# Side-chain changes in a minibinder against an actinomycete globin

The target was a globin from Actinomycetes.

Target sequence: MTEPAAPTVDPAPAPPDGAESLYEHVGGTDGLRRLVAAWYPTVLTDPLLQPLFGAGHPAHVEHLTAFLAEVFGGPTRYTDELGGFPALLAPHAGKAIREDQRRRFVDLFLAAADTAGLPDDARTRDALRAYLEFGTEVAVQNSHATDAAGLHPCQEVPRWEA

Starting binder sequence: QRASARQFIRFFAESYRYYRRRAREVRRRLRRDGGDPEARRELAALQAQLRRIRPLLRRYRRRLR

Predicted structure:
């Protein structure tokens, strides 16, 4: 990763060892799909989180997979085809997410990493936890927006490389 | 962990600066038309965002010490 450009808070430094991205390390899109697919049913049935997700939506697994792939250094499909970071943020407006809901989300996602068989090395698990903590704080922030002006103005999917 | 904390701080510091700038703009509108209910609601929401971000930044900045 290069030094920062002017307008955005860019992601962290280049991947460890300079060769393999975090995306590649976790098995690429297939690995991330297993993670999201293992996770998604758990929030739809969790009494604390179900009110935020309702009955779910058929596209959620595919769209969140594409988003995480981009975050970890993979293809830029979410930005190019699925509306980019603003499309991720907009559905959070008005949800008023609580801290106990945020923590439960992180816990369920980390448990799903075990179910999905993601690598259990420190690089993988520390990066996933760090991104989940960051991403859920962003979601909480935007969940208290009452309209578009209250949403974070960031135009780019944040990149998260360990 | 320090690299993650720095990314978090950079992101939310940018958010903080954005919301503060927007709040100044909305306050200017309210000085012109103090009865504008949309502007009042917008200002309250922006102020609430600032209140949420400040302790997050403080918390993560302490981790870098």
């Amino acid at each position: 990763m290069t030094e920062p450009a002017a307008p955005t808070v860019d992601p962290a430094p280049a991947p460890p060892d300079g060769a393999e991205s975090l995306y590649e390390h976790v098995g690429g899109t297939d690995g991330l799909r297993r993670l999201v697919a293992a996770w998604y049913p758990t929030v739809l049935t969790d009494p604390l989180l179900q009110p935020l997700f309702g009955a779910g939506h058929p596209a959620h697994v595919e769209h969140l997979t594409a988003f995480l792939a981009e975050v970890f250094g993979g293809p830029t499909r979410y930005t190019d085809e699925l509306g980019g970071f603003p499309a991720l943020l907009a559905p959070h407006a008005g949800k008023a997410i609580r801290e106990d809901q945020r923590r439960r989300f992180v816990d369920l996602f980390l448990a799903a990493a075990d179910t999905a068989g993601l690598p259990d090395d420190a690089r993988t698990r520390d990066a996933l936890r760090a991104y989940l903590e960051f991403g859920t704080e962003v979601a909480v922030q935007n969940s208290h927006a009452t309209d578009a002006a209250g949403l974070h103005p960031c135009q780019e999917v944040p990149r998260w490389e360990a | 962990q320090r690299a993650s904390a720095r990314q978090f701080i950079r992101f939310f510091a940018e958010s903080y600066r954005y919301y503060r700038r927007r709040a100044r703009e909305v306050r200017r509108r309210l000085r012109r038309d103090g009865g504008d209910p949309e502007a009042r609601r917008e200002l309250a929401a922006l102020q609430a965002q600032l209140r949420r971000i400040r302790p997050l930044l403080r918390r993560y900045r302490r981790r870098l010490r």

All structures and outcomes here were computed, with each verdict resting on a model's score for the predicted interface rather than on an experiment.

## Variant 1

Changing binder glutamine 49 to lysine was expected to reduce affinity relative to the starting design, the initial reference. From the second helix, Gln49 had rested against target Gln141 and hydrogen-bonded to its backbone. Lysine could not be placed with confidence, suggesting that a neutral amide suited the spot better than a long, charged chain.

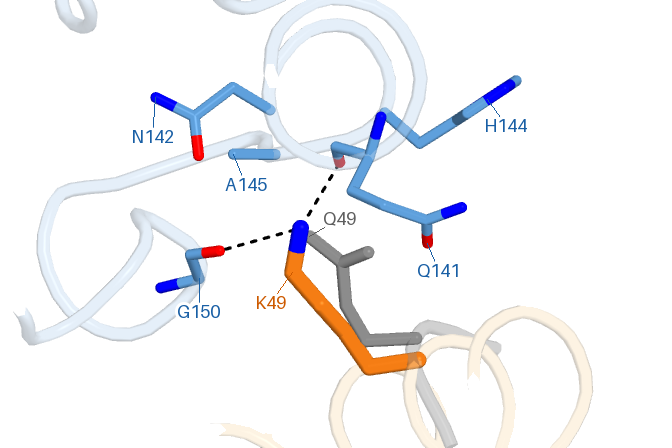
Glutamine 49 to lysine near target Gln141, Asn142 and His144, with the old side chain gray, the new one orange and target residues blue. These views use one predicted model apiece and draw its polar contacts as dashes; the discussion ignores those that don't recur across predictions.

## Variant 2

With leucine 46 changed to valine, the binder was about as likely to bind, by the model. Leu46, in the second helix, had no consistent partner, and valine only grazed target Ala149. The position seemed peripheral, and the reference stayed.

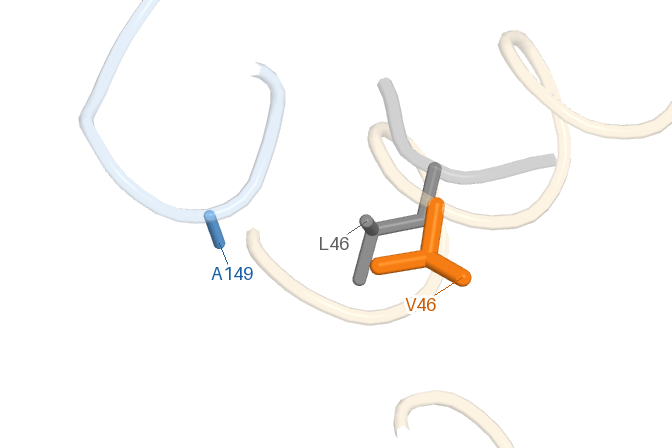
Leucine 46 to valine, with target Ala149.

## Variant 3

Glutamine 7 to leucine, in the first helix, left the score essentially level and was not kept. Gln7 had leaned on target Trp160, whereas leucine lay against target Phe134. Trading one aromatic neighbor for another apparently brought no net benefit.

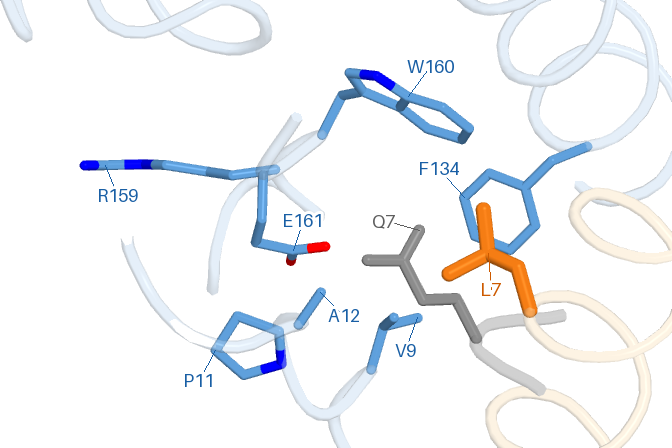
Glutamine 7 to leucine, with target Phe134 and Trp160.

## Variant 4

Phenylalanine 11 to tyrosine was expected to enhance affinity, and this variant became the reference. The first-helix ring kept its contacts with target Phe85, Phe134, Val138 and His152, losing only Cys154. A hydroxyl may suit a hydrophobic site bordered by histidine, but it formed no evident hydrogen bond, so the contacts left the gain unexplained.

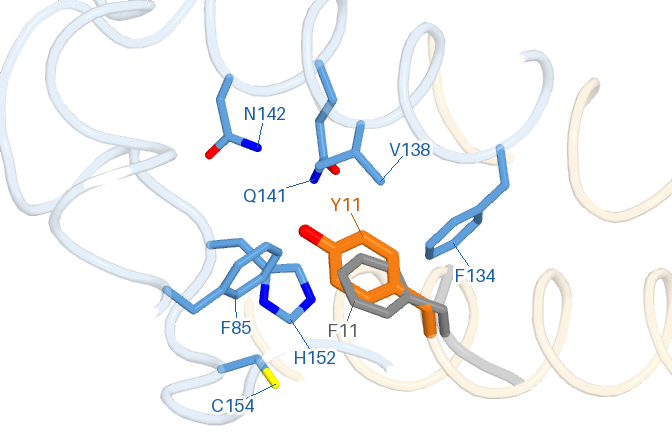
Phenylalanine 11 to tyrosine among target Phe85, Phe134, Val138, His152 and Cys154.

## Variant 5

Changing isoleucine 53 to threonine, in the second helix, made little difference to predicted affinity. Isoleucine had packed against target Gln141, and threonine hydrogen-bonded to it instead. That amide seemed content with either kind of compact neighbor. Ile53 was retained.

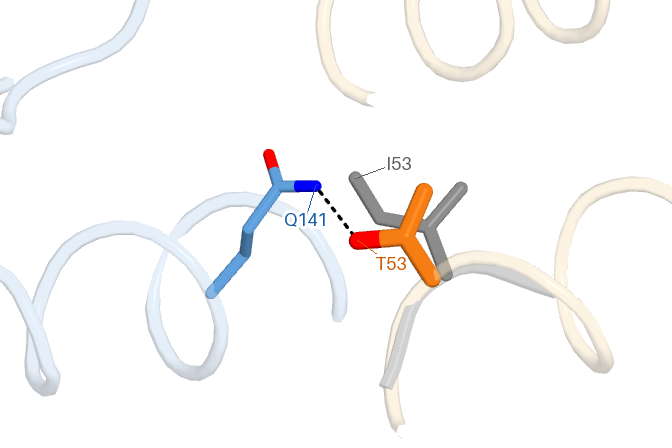
Isoleucine 53 to threonine beside target Gln141.

## Variant 6

Phenylalanine 12 to asparagine made the binder far less likely to bind, by the model. From the first helix, Phe12 had covered target Phe134, Glu137, Val138 and Gln141, while asparagine had no reliable placement. A short amide presumably could not replace that broad nonpolar face.

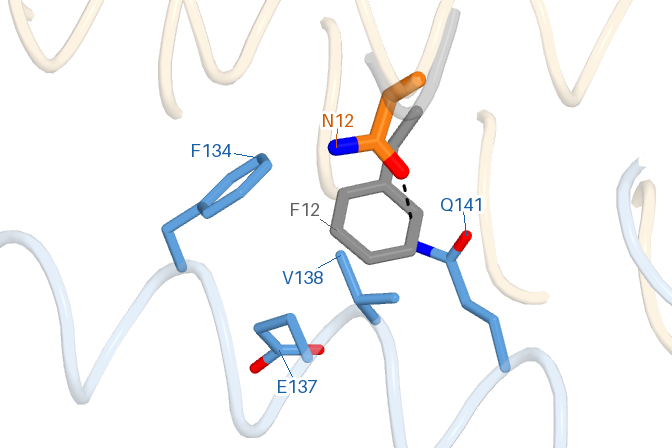
Phenylalanine 12 to asparagine, with target Phe134, Glu137, Val138 and Gln141.

## Variant 7

The variant changing phenylalanine 12 to alanine was far inferior by the score. The model again found no convincing arrangement to replace the ring's contacts. Since alanine is nonpolar and favors helices, lost aromatic surface seemed a better explanation for both results than asparagine's polarity.

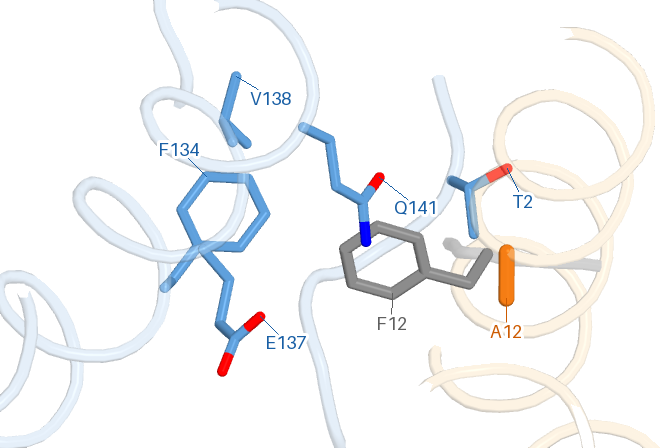
Phenylalanine 12 to alanine, facing target Phe134, Glu137, Val138 and Gln141.

## Variant 8

Phenylalanine 8 to isoleucine, in the first helix, was comparable by the score and was not adopted. The ring had touched target Phe134 and Glu137; isoleucine kept Phe134 and reached Glu133. Binder Ser4 and Tyr60 gained hydrogen bonds to target Glu133, while other contacts lapsed, including that of binder Phe12 with target Phe134. These shifts may have cancelled out.

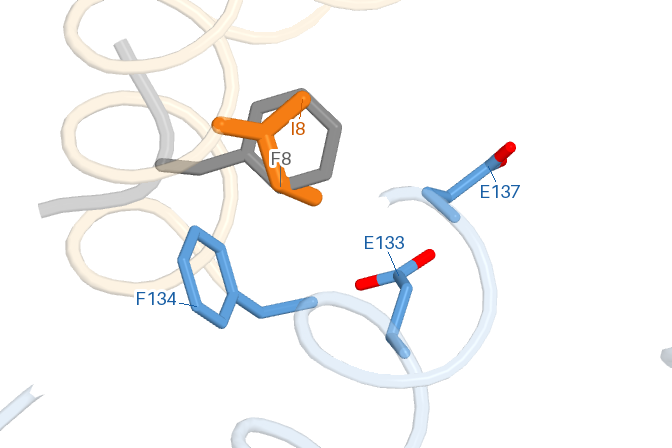
Phenylalanine 8 to isoleucine, with target Glu133, Phe134 and Glu137.

## Variant 9

Changing glutamate 14 to phenylalanine was expected to reduce affinity. Glu14, in the first helix, had lain against target His152, and the ring added target Pro7 and Pro153. Binder Gln7, however, lost its hydrogen bond to the backbone of target Arg159. Reaching the target's probably flexible N-terminus may have been poor compensation.

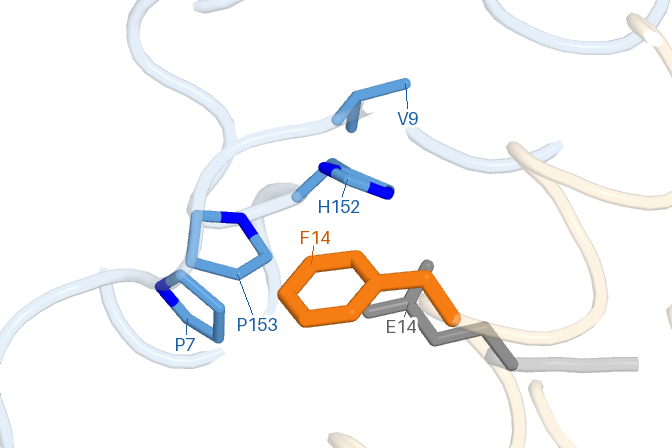
Glutamate 14 to phenylalanine near target Pro7, His152 and Pro153.

## Variant 10

Tyrosine 11 to serine left the binder much less likely to bind, by the model. Serine's placement was uncertain, where tyrosine had nestled among target Phe85, Phe134, Val138 and His152. Keeping a hydroxyl was not enough, which pointed to the ring shared by phenylalanine and tyrosine as the important feature.

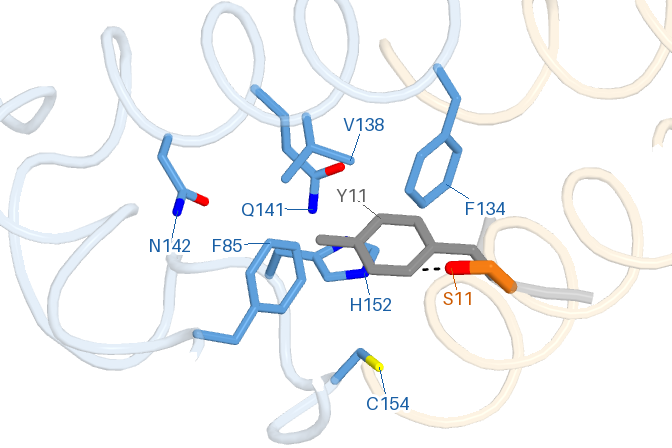
Tyrosine 11 to serine, with target Phe85, Phe134, Val138 and His152.

## Variant 11

Glutamine 7 to arginine was inferior by the score. Both side chains lay against target Trp160, but arginine lacked the reference's hydrogen bond to the backbone of target Arg159. Leucine, which cannot make that bond, had been tolerated before Tyr11 was introduced, so arginine's length or its charge near Arg159 may also have mattered.

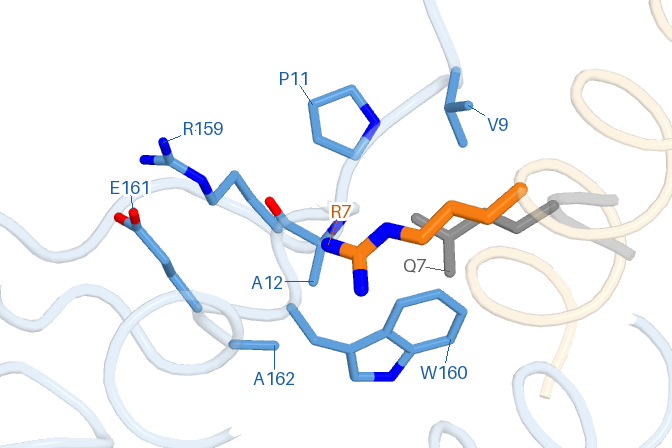
Glutamine 7 to arginine beside target Arg159, Trp160 and Glu161.

## Variant 12

For phenylalanine 8 to valine, predicted affinity was roughly unchanged, and Phe8 stayed. Valine gave up target Glu137 but still met target Phe134. As with isoleucine, a smaller hydrophobic side chain appeared sufficient here.

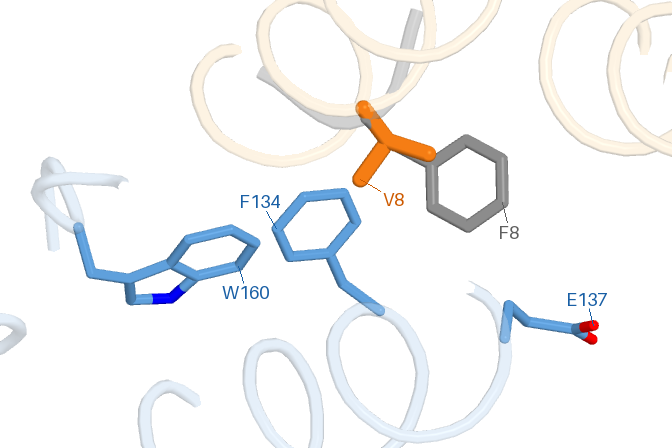
Valine in place of phenylalanine 8, with target Phe134 and Glu137.

## Variant 13

By the model, changing arginine 52 to threonine made binding less likely. Arg52 had reached from the second helix to pack against and hydrogen-bond with target His144. Threonine, probably too short for this, merely brushed target Gln141 and His144. Binder Tyr19 also lost its packing against target Gly150.

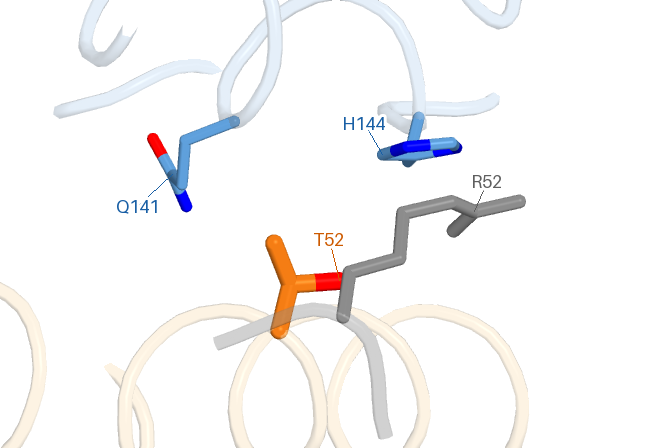
Arginine 52 to threonine, with target Gln141 and His144.

## Variant 14

Isoleucine 53 to lysine was expected to reduce affinity sharply. Isoleucine's contact with target Gln141 gave way to an arrangement the model could not settle. Because polar threonine had been tolerated, length or charge was the likelier problem.

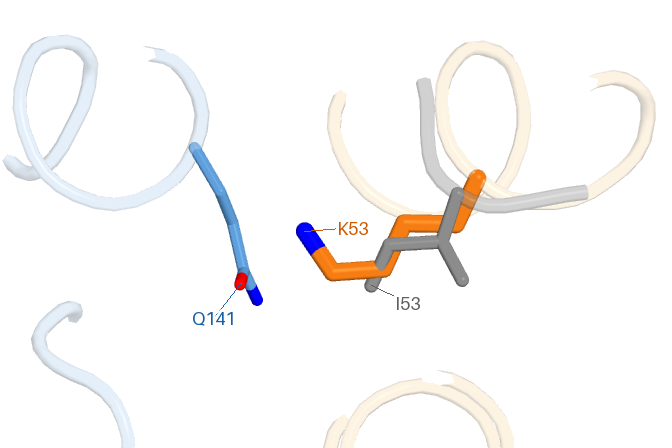
Isoleucine 53 to lysine beside target Gln141, with the variant overlaid on the earlier design's pose.

## Variant 15

Phenylalanine 12 to tryptophan was far superior by the score, and became the reference with Tyr11 carried along. The indole met the same target residues, Phe134, Glu137, Val138 and Gln141, and plausibly covered them more fully, consistent with the losses seen for small side chains.

The surroundings shifted too. Binder Phe8 traded target Glu137 for Tyr131 and Trp160, and binder Ser4 hydrogen-bonded to the backbone of target Glu161. Binder Gln7 left target Trp160, and binder Ser15 lost its hydrogen bond to target His152.

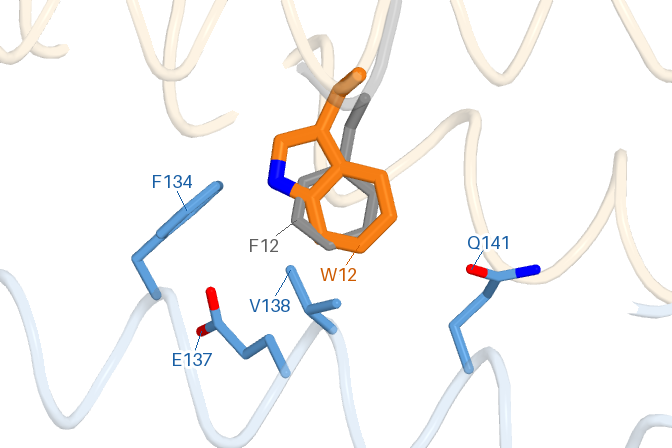
Phenylalanine 12 to tryptophan against target Phe134, Glu137, Val138 and Gln141.

## Variant 16

Tyrosine 19 to lysine, in the first helix, was expected to reduce affinity. Tyr19 had packed on target Gly150 and hydrogen-bonded to both its backbone and target Gln141; lysine scarcely reached either. Binder Gln49 also lost its bond to that glutamine's backbone, while binder Arg52 paired with target Glu99 but approached the like-charged Arg102. A rigid ring bearing a hydroxyl seemed better able to hold this region together.

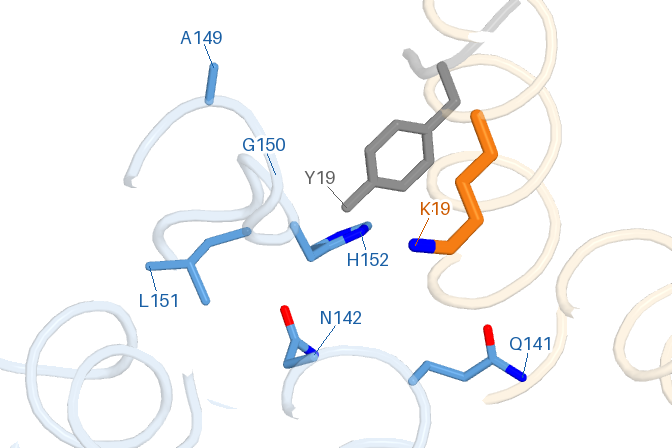
Tyrosine 19 to lysine, with target Gln141, Ala149 and Gly150.

## Variant 17

The variant changing arginine 59 to tryptophan was less likely to bind, by the model. Arg59, in the second helix, had formed a salt bridge with target Glu137, whereas tryptophan found no stable partner. Binder Tyr60 lost its hydrogen bond to the same glutamate. Aromatic bulk was apparently no substitute for complementary charge.

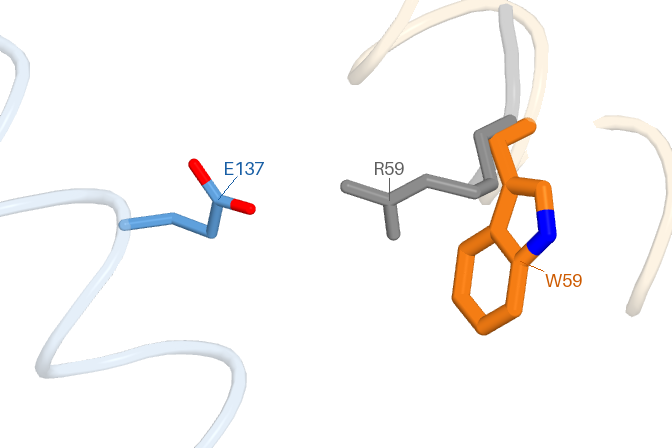
Arginine 59 to tryptophan, with target Glu137.

## The best design and what the target wants

Variant 15 was the best overall, combining phenylalanine 11 to tyrosine with phenylalanine 12 to tryptophan. It was far superior to the starting design by the score, and its interface was predicted with confidence.

Final binder sequence: QRASARQFIRYWAESYRYYRRRAREVRRRLRRDGGDPEARRELAALQAQLRRIRPLLRRYRRRLR

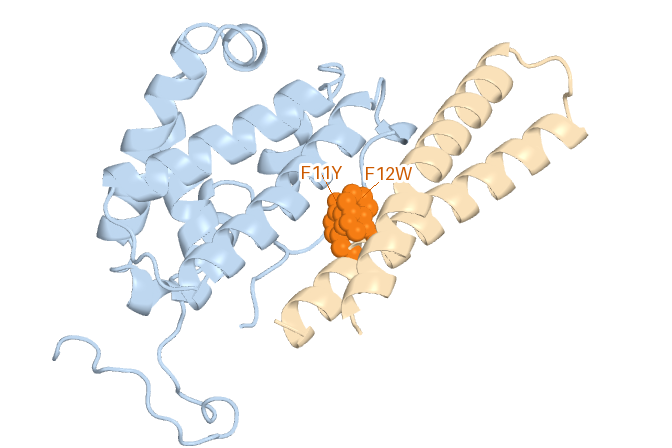
The whole final complex, with the target pale blue, the binder pale orange and side chains that differ from the start as orange spheres.

The predictions favored two large aromatics at the heart of the interface: binder Tyr11 among target Phe85, Phe134, Val138 and His152, and binder Trp12 across target Phe134, Glu137, Val138 and Gln141. Binder position 8 accepted smaller hydrophobic residues, though these were tried only before Trp12 arrived.

Around that core, the model preferred specific polar partners: binder Tyr19 and Gln49 for target Gln141, binder Arg52 for target His144, and binder Arg59 for target Glu137. Binder position 53 suited a compact, uncharged side chain.

The predictions argued against small residues at binder positions 11, 12 and 52, lysine at 19, 49 and 53 around target Gln141, arginine at 7, and aromatic replacements for the charged residues at 14 and 59.